The nanobody covered a mostly β-stranded face of the COG1399 protein from Bacteroidota, where exposed leucines lie among acidic side chains, a histidine and an arginine. All structures and outcomes here were computed, not measured, with each effect drawn from a comparison of predicted interfaces.

Target sequence: MKKSNKAFLIPVKGLEPGEHHYDFVVEDTFFEQYAFQDIHHGKVTLSLDIEKESRLMLLLFHFDGNLQLVCDRCLDTYAQPLQGDFRLVVKYGEKKEDISDELATIPYEDSYFDIAQYVYEFILLLLPMKRIHPEDENGNSACNVEMLRKLEDFDENKTDPRWDALKGLKIKK

Starting nanobody, numbered sequentially along the chain: QVQLQESGGGLVQAGGSLRLSCAASGSSSKLHLMGWYRQAPGKQREFVAISRIHSISYAGSVKGRFTISRDNAKNTVYLQMNSLEPEDTAVYYCNVMNFLGDYWGQGTQVTVSA

Computed backbone of the complex, before any changes:
């Protein structure tokens, strides 16, 4: 059970119609608080633009930063860059509801809107499905050399009788 | 509802320049975000440059070489791409957002030869 993160409360009562802007930094304490799939380190800037109208608000989230992830191939950590933009419409109503990833309602009497849960969910959507070291500037894997040598050793056994089970040509020079 | 018309792509030699444009039509409300993403073969779509209400952002790989700008009277966003490199080769997609949705263009091919 997670407590609300006070740093991510938006003061919405009395907010003037028009444009508003807020900046946040999502750091290790946030990731620890929200049990982020074994993610414990990162620094992500959130720029939030709000367009306030009489009965609704448009919230535009911009994330930019890095997380430390474990590489699925070599098990070393690497810095995963993250960038993304998300849209949330917040409407006033009788009760608080999270209708979808793009729509929520809040009561007219609420003084604050807590965006922490949305921040958590949006960052999860930015995580790559395939968590491996990015390629270097030459297109080579940044994983450790042992993995690359295992691939080379496999190719050197091309004349092995077991090659017939591999169905065709695997070697590229 | 919003319709996007991209143009300006093509083939250029390394070190050259191109200017992409994307005109948005059919929006009854303000366009809060206009920008560009790209996708190279076999890679995931990636952010290039975005113009928001209060900010402009660039991907690190293009900062200093690419410039985004907008003409709000025409609801058009531009991407000036200078000092192009072969790794800039990709399909470039226009993206816009308003209160009603998140809209994407069909893409325009940019190819940079060595």
């Amino acid at each position: 059970m997670k407590k609300s993160n006070k740093a991510f409360l938006i003061p919405v009562k009395g907010l003037e119609p028009g444009e508003h802007h807020y900046d946040f930094v999502v750091e290790d304490t946030f990731f620890e608080q929200y049990a982020f799939q074994d993610i414990h380190h990162g620094k992500v800037t959130l720029s939030l633009d709000i367009e306030k109208e009489s009965r609704l608000m448009l919230l535009l989230f911009h994330f930019d930063g890095n997380l430390q992830l474990v590489c699925d191939r070599c098990l070393d950590t690497y810095a995963q860059p993250l960038q993304g933009d998300f849209r949330l419409v917040v409407k006033y109503g009788e009760k608080k509801e999270d209708i979808s990833d793009e729509l929520a309602t809040i009561p007219y009497e609420d003084s604050y809107f807590d965006i922490a849960q949305y921040v958590y969910e949006f960052i999860l959507l930015l995580l790559p499905m395939k968590r491996i070291h990015p390629e270097d500037e030459n297109g080579n894997s940044a994983c450790n050399v042992e993995m690359l040598r295992k691939l080379e050793d496999f190719d050197e056994n091309k004349t092995d009788p077991r090659w017939d089970a591999l169905k065709g040509l695997k070697i590229k020079k | 509802q919003v319709q996007l018309q991209e143009s300006g792509g093509g083939l250029v030699q390394a070190g050259g320049s191109l200017r992409l444009s994307c005109a948005a039509s059919g929006s009854s409300s303000k366009l809060h975000l206009m920008g560009w993403y790209r996708q190279a073969p076999g890679k995931q779509r990636e952010f290039v440059a975005i113009s928001r209400i209060h900010s402009i952002s660039y991907a690190g790989s293009v900062k200093g070489r690419f410039t985004i700008s907008r003409d709000n009277a025409k609801n058009t966003v531009y991407l000036q791409m200078n000092s192009l490199e072969p790794e800039d080769t990709a399909v470039y997609y226009c993206n816009v957002m308003n209160f009603l949705g998140d809209y994407w263009g069909q893409g325009t091919q940019v190819t940079v030869s060595a």

The first round changed Ile50 to Leu and Ile53 to Asn, both in CDR2, and predicted affinity fell sharply. Ile50 had grazed the target's Gln83 and Asp85, while Ile53 had rested against its Glu19. The variant had no reliable pose, so neither change could be singled out.

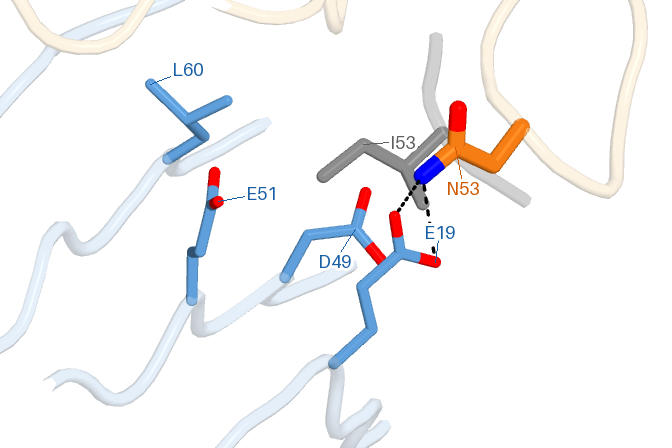
Ile53 to Asn near the target's Glu19, Asp49 and Glu51, with the old side chain gray, the new one orange and target residues blue. Only one of the repeated predictions is pictured each time, with dashes for its possible hydrogen bonds; some don't hold up in repeat predictions, and the text doesn't count them.

Leu33 to Trp in CDR1, with Arg52 to Tyr in CDR2, was predicted to impair binding severely. Both original residues had met the target's Asp85, Arg52 through a salt bridge, and Arg52 also hydrogen-bonded to its His62. Losing a positive charge on this acidic surface may explain why no convincing complex emerged.

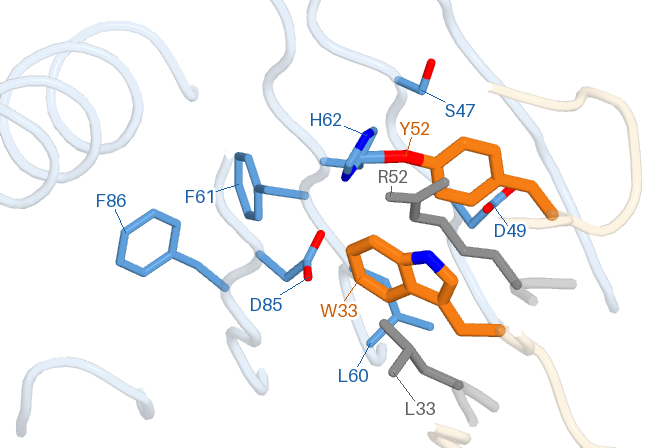
Arg52 to Tyr and Leu33 to Trp beside the target's His62 and Asp85.

With Ser57 to Asn in CDR2 and Asn98 to Arg in CDR3, predicted affinity dropped steeply. Ser57 had only brushed the target's His62, and Asn98 its Leu58 and Arg87. The pose became uncertain, perhaps because the new arginine repelled Arg87.

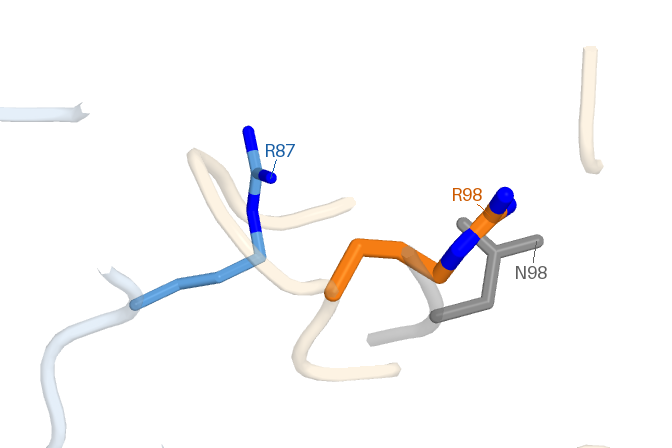
Asn98 to Arg, overlaid on the earlier pose, near the target's Arg87.

Next came Ile50 to Tyr and His54 to Ser in CDR2, for a large fall in predicted affinity. His54 had hydrogen-bonded to the target's Asp49, which serine might not reach, and tyrosine may have been too bulky at 50. No dependable model was available to tell.

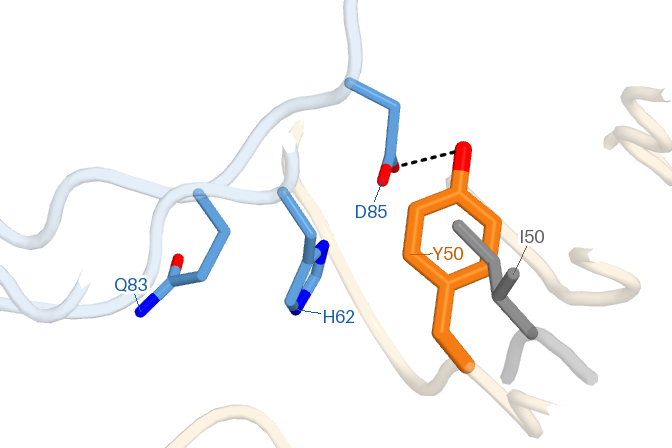
Ile50 to Tyr beside the target's His62, Gln83 and Asp85.

Arg52 to Leu with Asn98 to Ile was predicted to impair binding badly, leaving no settled pose. Leucine could replace neither the salt bridge to the target's Asp85 nor the hydrogen bond to its His62, though Ile98 may also have contributed.

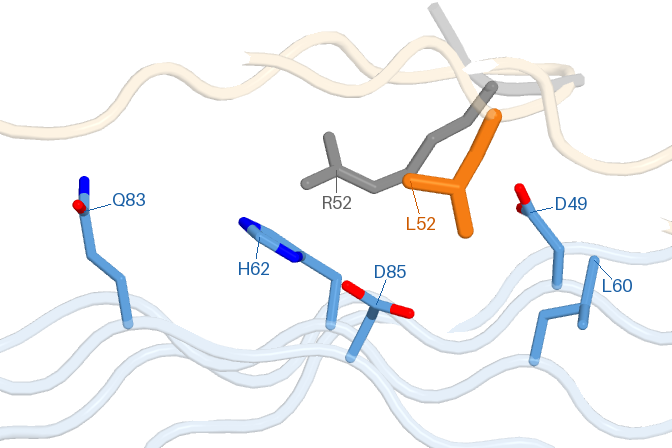
Arg52 to Leu near the target's Asp49, His62 and Asp85.

Ser57 to Lys, paired with Phe99 to Tyr in CDR3, raised predicted affinity and became the current lead. The pose shifted. Phe99 had lain against the target's Glu53, Leu56 and Leu58; Tyr99 met its Asp49, Ile50, Glu51, Leu58 and Leu60, keeping the backbone hydrogen bond to Arg87. Lys57 leaned on the target's Asp64, and Arg52 traded its hydrogen bond to His62 for a salt bridge there. The binder's Leu100 gained a backbone bond to Arg87, another plausible source of the improvement.

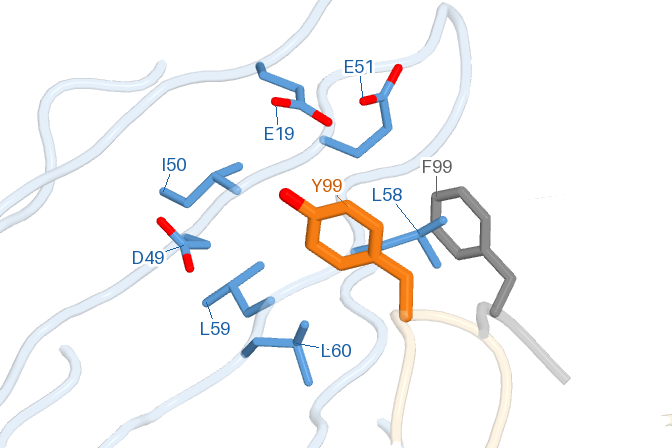
Phe99 to Tyr among the target's Asp49, Glu51, Leu58 and Leu60.

Lys57 to Thr and Tyr99 to Phe were predicted to improve binding further, and both were kept. Thr57 hydrogen-bonded to the target's Asp64, while Phe99 held the tyrosine's contacts and added Leu59. Arg52 gave up Asp64 for a hydrogen bond to the target's Gln83, and Leu100 lost its backbone bond. The current lead now differed from the start only by Ser57 to Thr, which isolated threonine as a gain, perhaps because it offers both a hydroxyl and a methyl group.

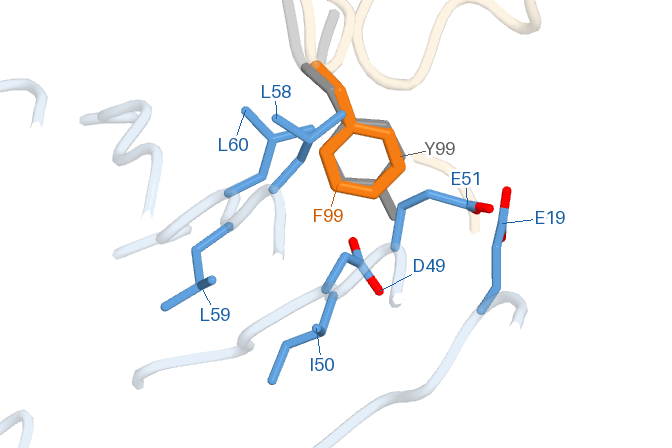
Tyr99 to Phe among the target's Glu51, Leu58, Leu59 and Leu60.

When Leu33 to Tyr was combined with Ile50 to Leu, predicted affinity fell a long way. Both original side chains had lain by the target's Asp85, so crowding was conceivable, but the complex could not be modelled with confidence.

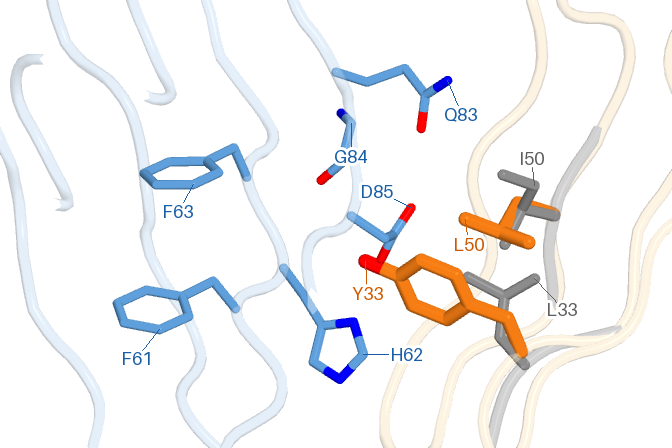
Leu33 to Tyr and Ile50 to Leu, overlaid on the earlier pose, near the target's Gln83 and Asp85.

Ile50 to Leu with Ala59 to Leu, in CDR2, was predicted to impair binding greatly. Ala59 had no consistent target contact and Ile50 only faint ones, so the contacts did not explain the loss of a credible pose.

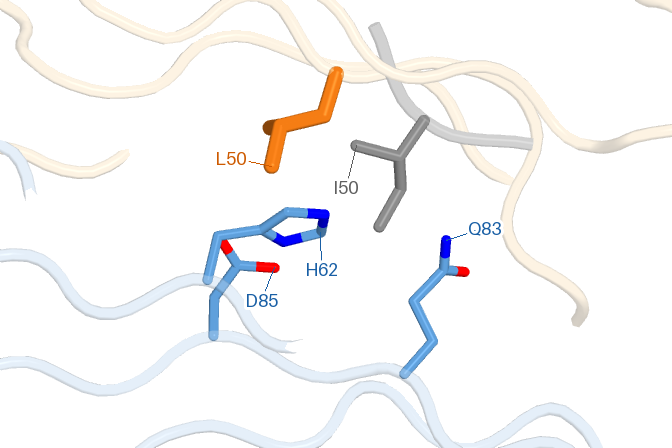
Ile50 to Leu beside the target's His62, Gln83 and Asp85.

Pairing Leu33 to Tyr with Ala59 to Leu lowered predicted affinity sharply, again without a trustworthy pose. Every pairing of Tyr33, Leu50 and Leu59 had now fared poorly, suggesting that more than one was unwelcome.

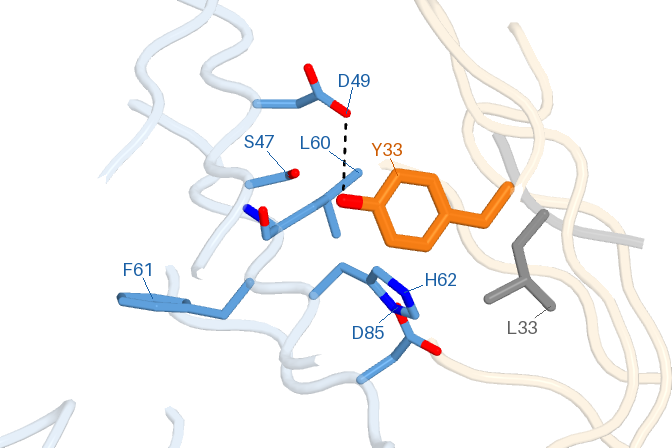
Leu33 to Tyr near the target's Leu60, His62 and Asp85.

Ile50 to Thr and Phe99 to Met brought a rise in predicted affinity, and this design became the current lead. The pose moved again. Thr50 sat against the target's Asp85, where a small polar group plausibly suited better than isoleucine. Flexible Met99 lay across the target's Glu51, Glu53, Leu56 and Leu58, retaining the backbone bond to Arg87. In CDR1, Lys30 regained a salt bridge to Glu51, and His32 packed against Glu51 and Leu58. The gain came although Arg52 lost its bonds to Gln83 and Asp85, and Thr57 its bond to Asp64.

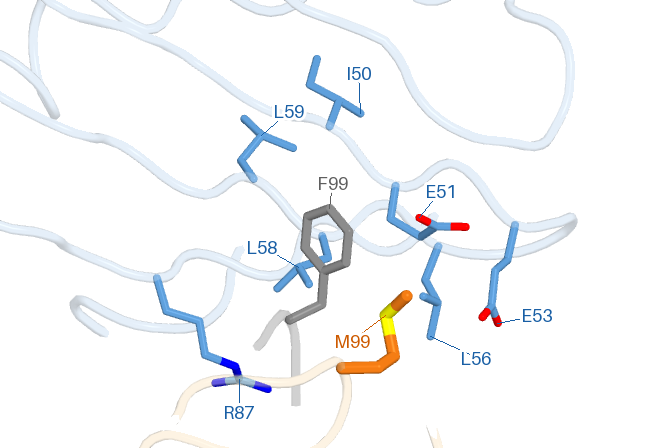
Phe99 to Met among the target's Glu51, Glu53, Leu56 and Leu58.

After His54 to Lys and Met99 to His, predicted affinity fell. His54 had been hydrogen-bonding to the target's Glu19, whereas lysine found no lasting partner despite its charge. His99 touched only the target's Leu58, and both it and Leu100 lacked the backbone bond to Arg87. A new hydrogen bond from Thr50 to Asp85 apparently could not compensate.

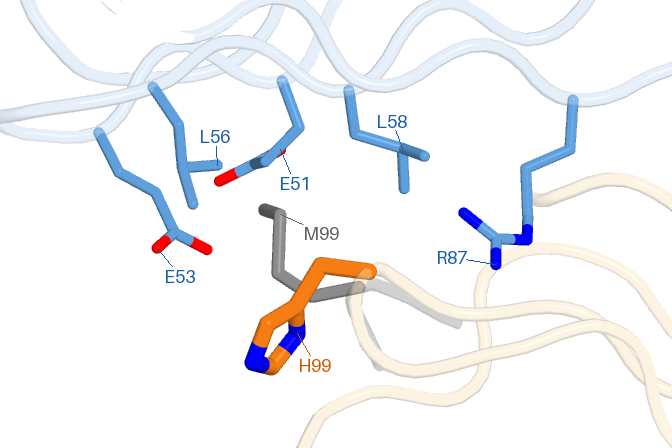
Met99 to His near the target's Leu56, Leu58 and Arg87.

Leu33 to Tyr with Met99 to Phe was predicted to impair binding. Yet Tyr33 and the framework's Tyr37 both gained hydrogen bonds to the target's Asp85, and Phe99 kept methionine's contacts while adding the target's Met57. The cost may have lain elsewhere, since Thr57 lost a hydrogen bond to His62 and Leu100 its backbone bond to Arg87.

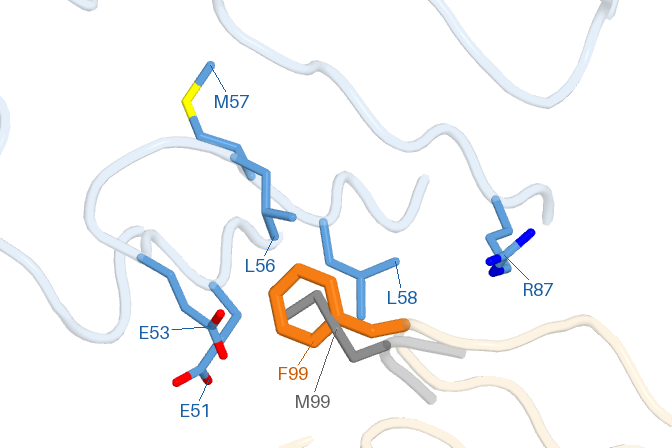
Met99 to Phe beside the target's Leu56, Met57 and Leu58.

Ile53 to Asn with Met99 to Phe left predicted affinity about level, and the current lead stayed. Asn53 skimmed the target's Glu19 just as isoleucine had, and Phe99 packed as in the previous round. Thr50 gained a hydrogen bond to Asp85, while Leu100 again lost its bond to Arg87. Unless the changes cancelled, both were tolerated, pointing to Tyr33 as the previous round's liability and Leu50 as the first round's.

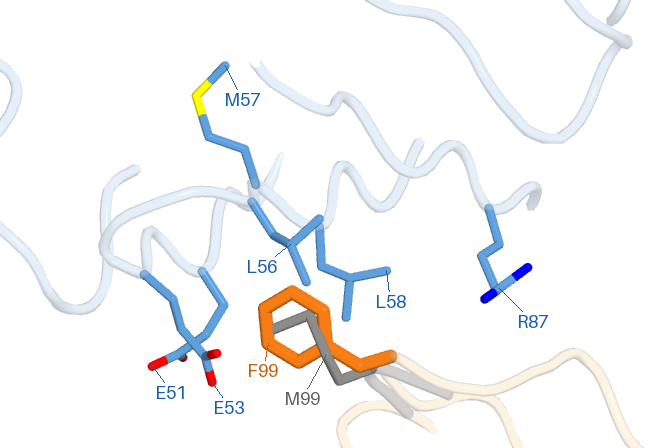
Met99 to Phe near the target's Glu53, Leu58 and Arg87.

Met97 to Gln and Asn98 to Lys, both in CDR3, sent predicted affinity down steeply, with no reliable pose. Met97 had packed against the target's Leu60, Asp85, Phe86 and Arg87, and Asn98 had bonded to Arg87 through its backbone. Glutamine probably suited that partly hydrophobic patch poorly, and lysine may have repelled the arginine.

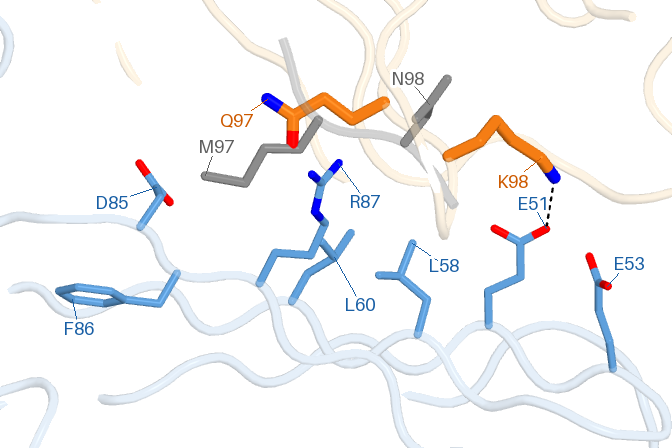
Met97 to Gln and Asn98 to Lys near the target's Leu60, Phe86 and Arg87.

Ala59 to Ile, with Leu100 to Phe in CDR3, was predicted to impair binding. Ile59 grazed the target's Gln83 as alanine now did, and Phe100 kept the backbone bond to Arg87. Their binder neighbours Tyr58 and Gly101, however, lost backbone bonds to Gln83 and Arg87 respectively, suggesting that the added bulk displaced the main chain.

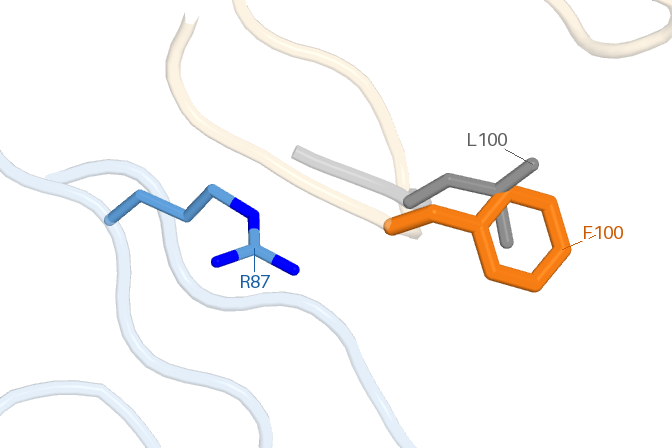
Leu100 to Phe beside the target's Arg87.

The best design carried Ile50 to Thr, Ser57 to Thr and Phe99 to Met, with a confidently modelled interface and predicted affinity far above the start.

Final sequence: QVQLQESGGGLVQAGGSLRLSCAASGSSSKLHLMGWYRQAPGKQREFVATSRIHSITYAGSVKGRFTISRDNAKNTVYLQMNSLEPEDTAVYYCNVMNMLGDYWGQGTQVTVSA

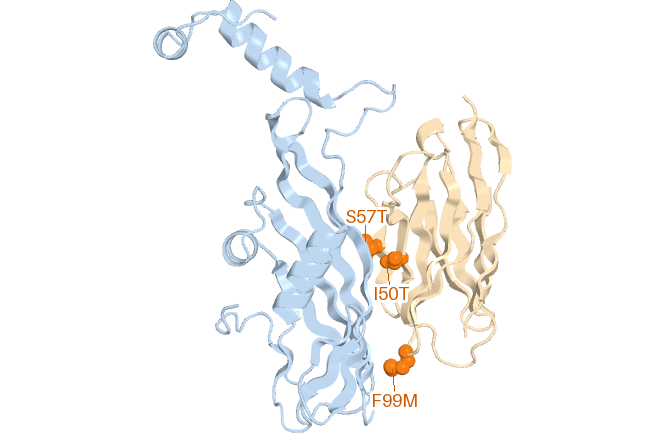
The final complex, target pale blue and binder pale orange, with side chains that differ from the start as orange spheres.

For this target, the predictions favor a CDR3 whose backbone, from 98 to 101, hydrogen-bonds to the target's Arg87. They favor methionine at 97 and methionine or phenylalanine at 99, covering the target's Leu56, Leu58 and Leu60. Around that core, the binder's Lys30 pairs with Glu19 and Glu51, Arg52 with Asp49, and His54 with Glu19. Threonine suits 50, against the target's Asp85, and 57, against its His62, while 53 appears tolerant.

The predictions argue against aromatics at 33, leucine or tyrosine at 50, removing Arg52 or His54, bulk at 59 or 100, a more polar residue at 97, histidine at 99, and replacing Asn98, including with a positive charge. Those warnings all rest on paired changes, so each is an inference.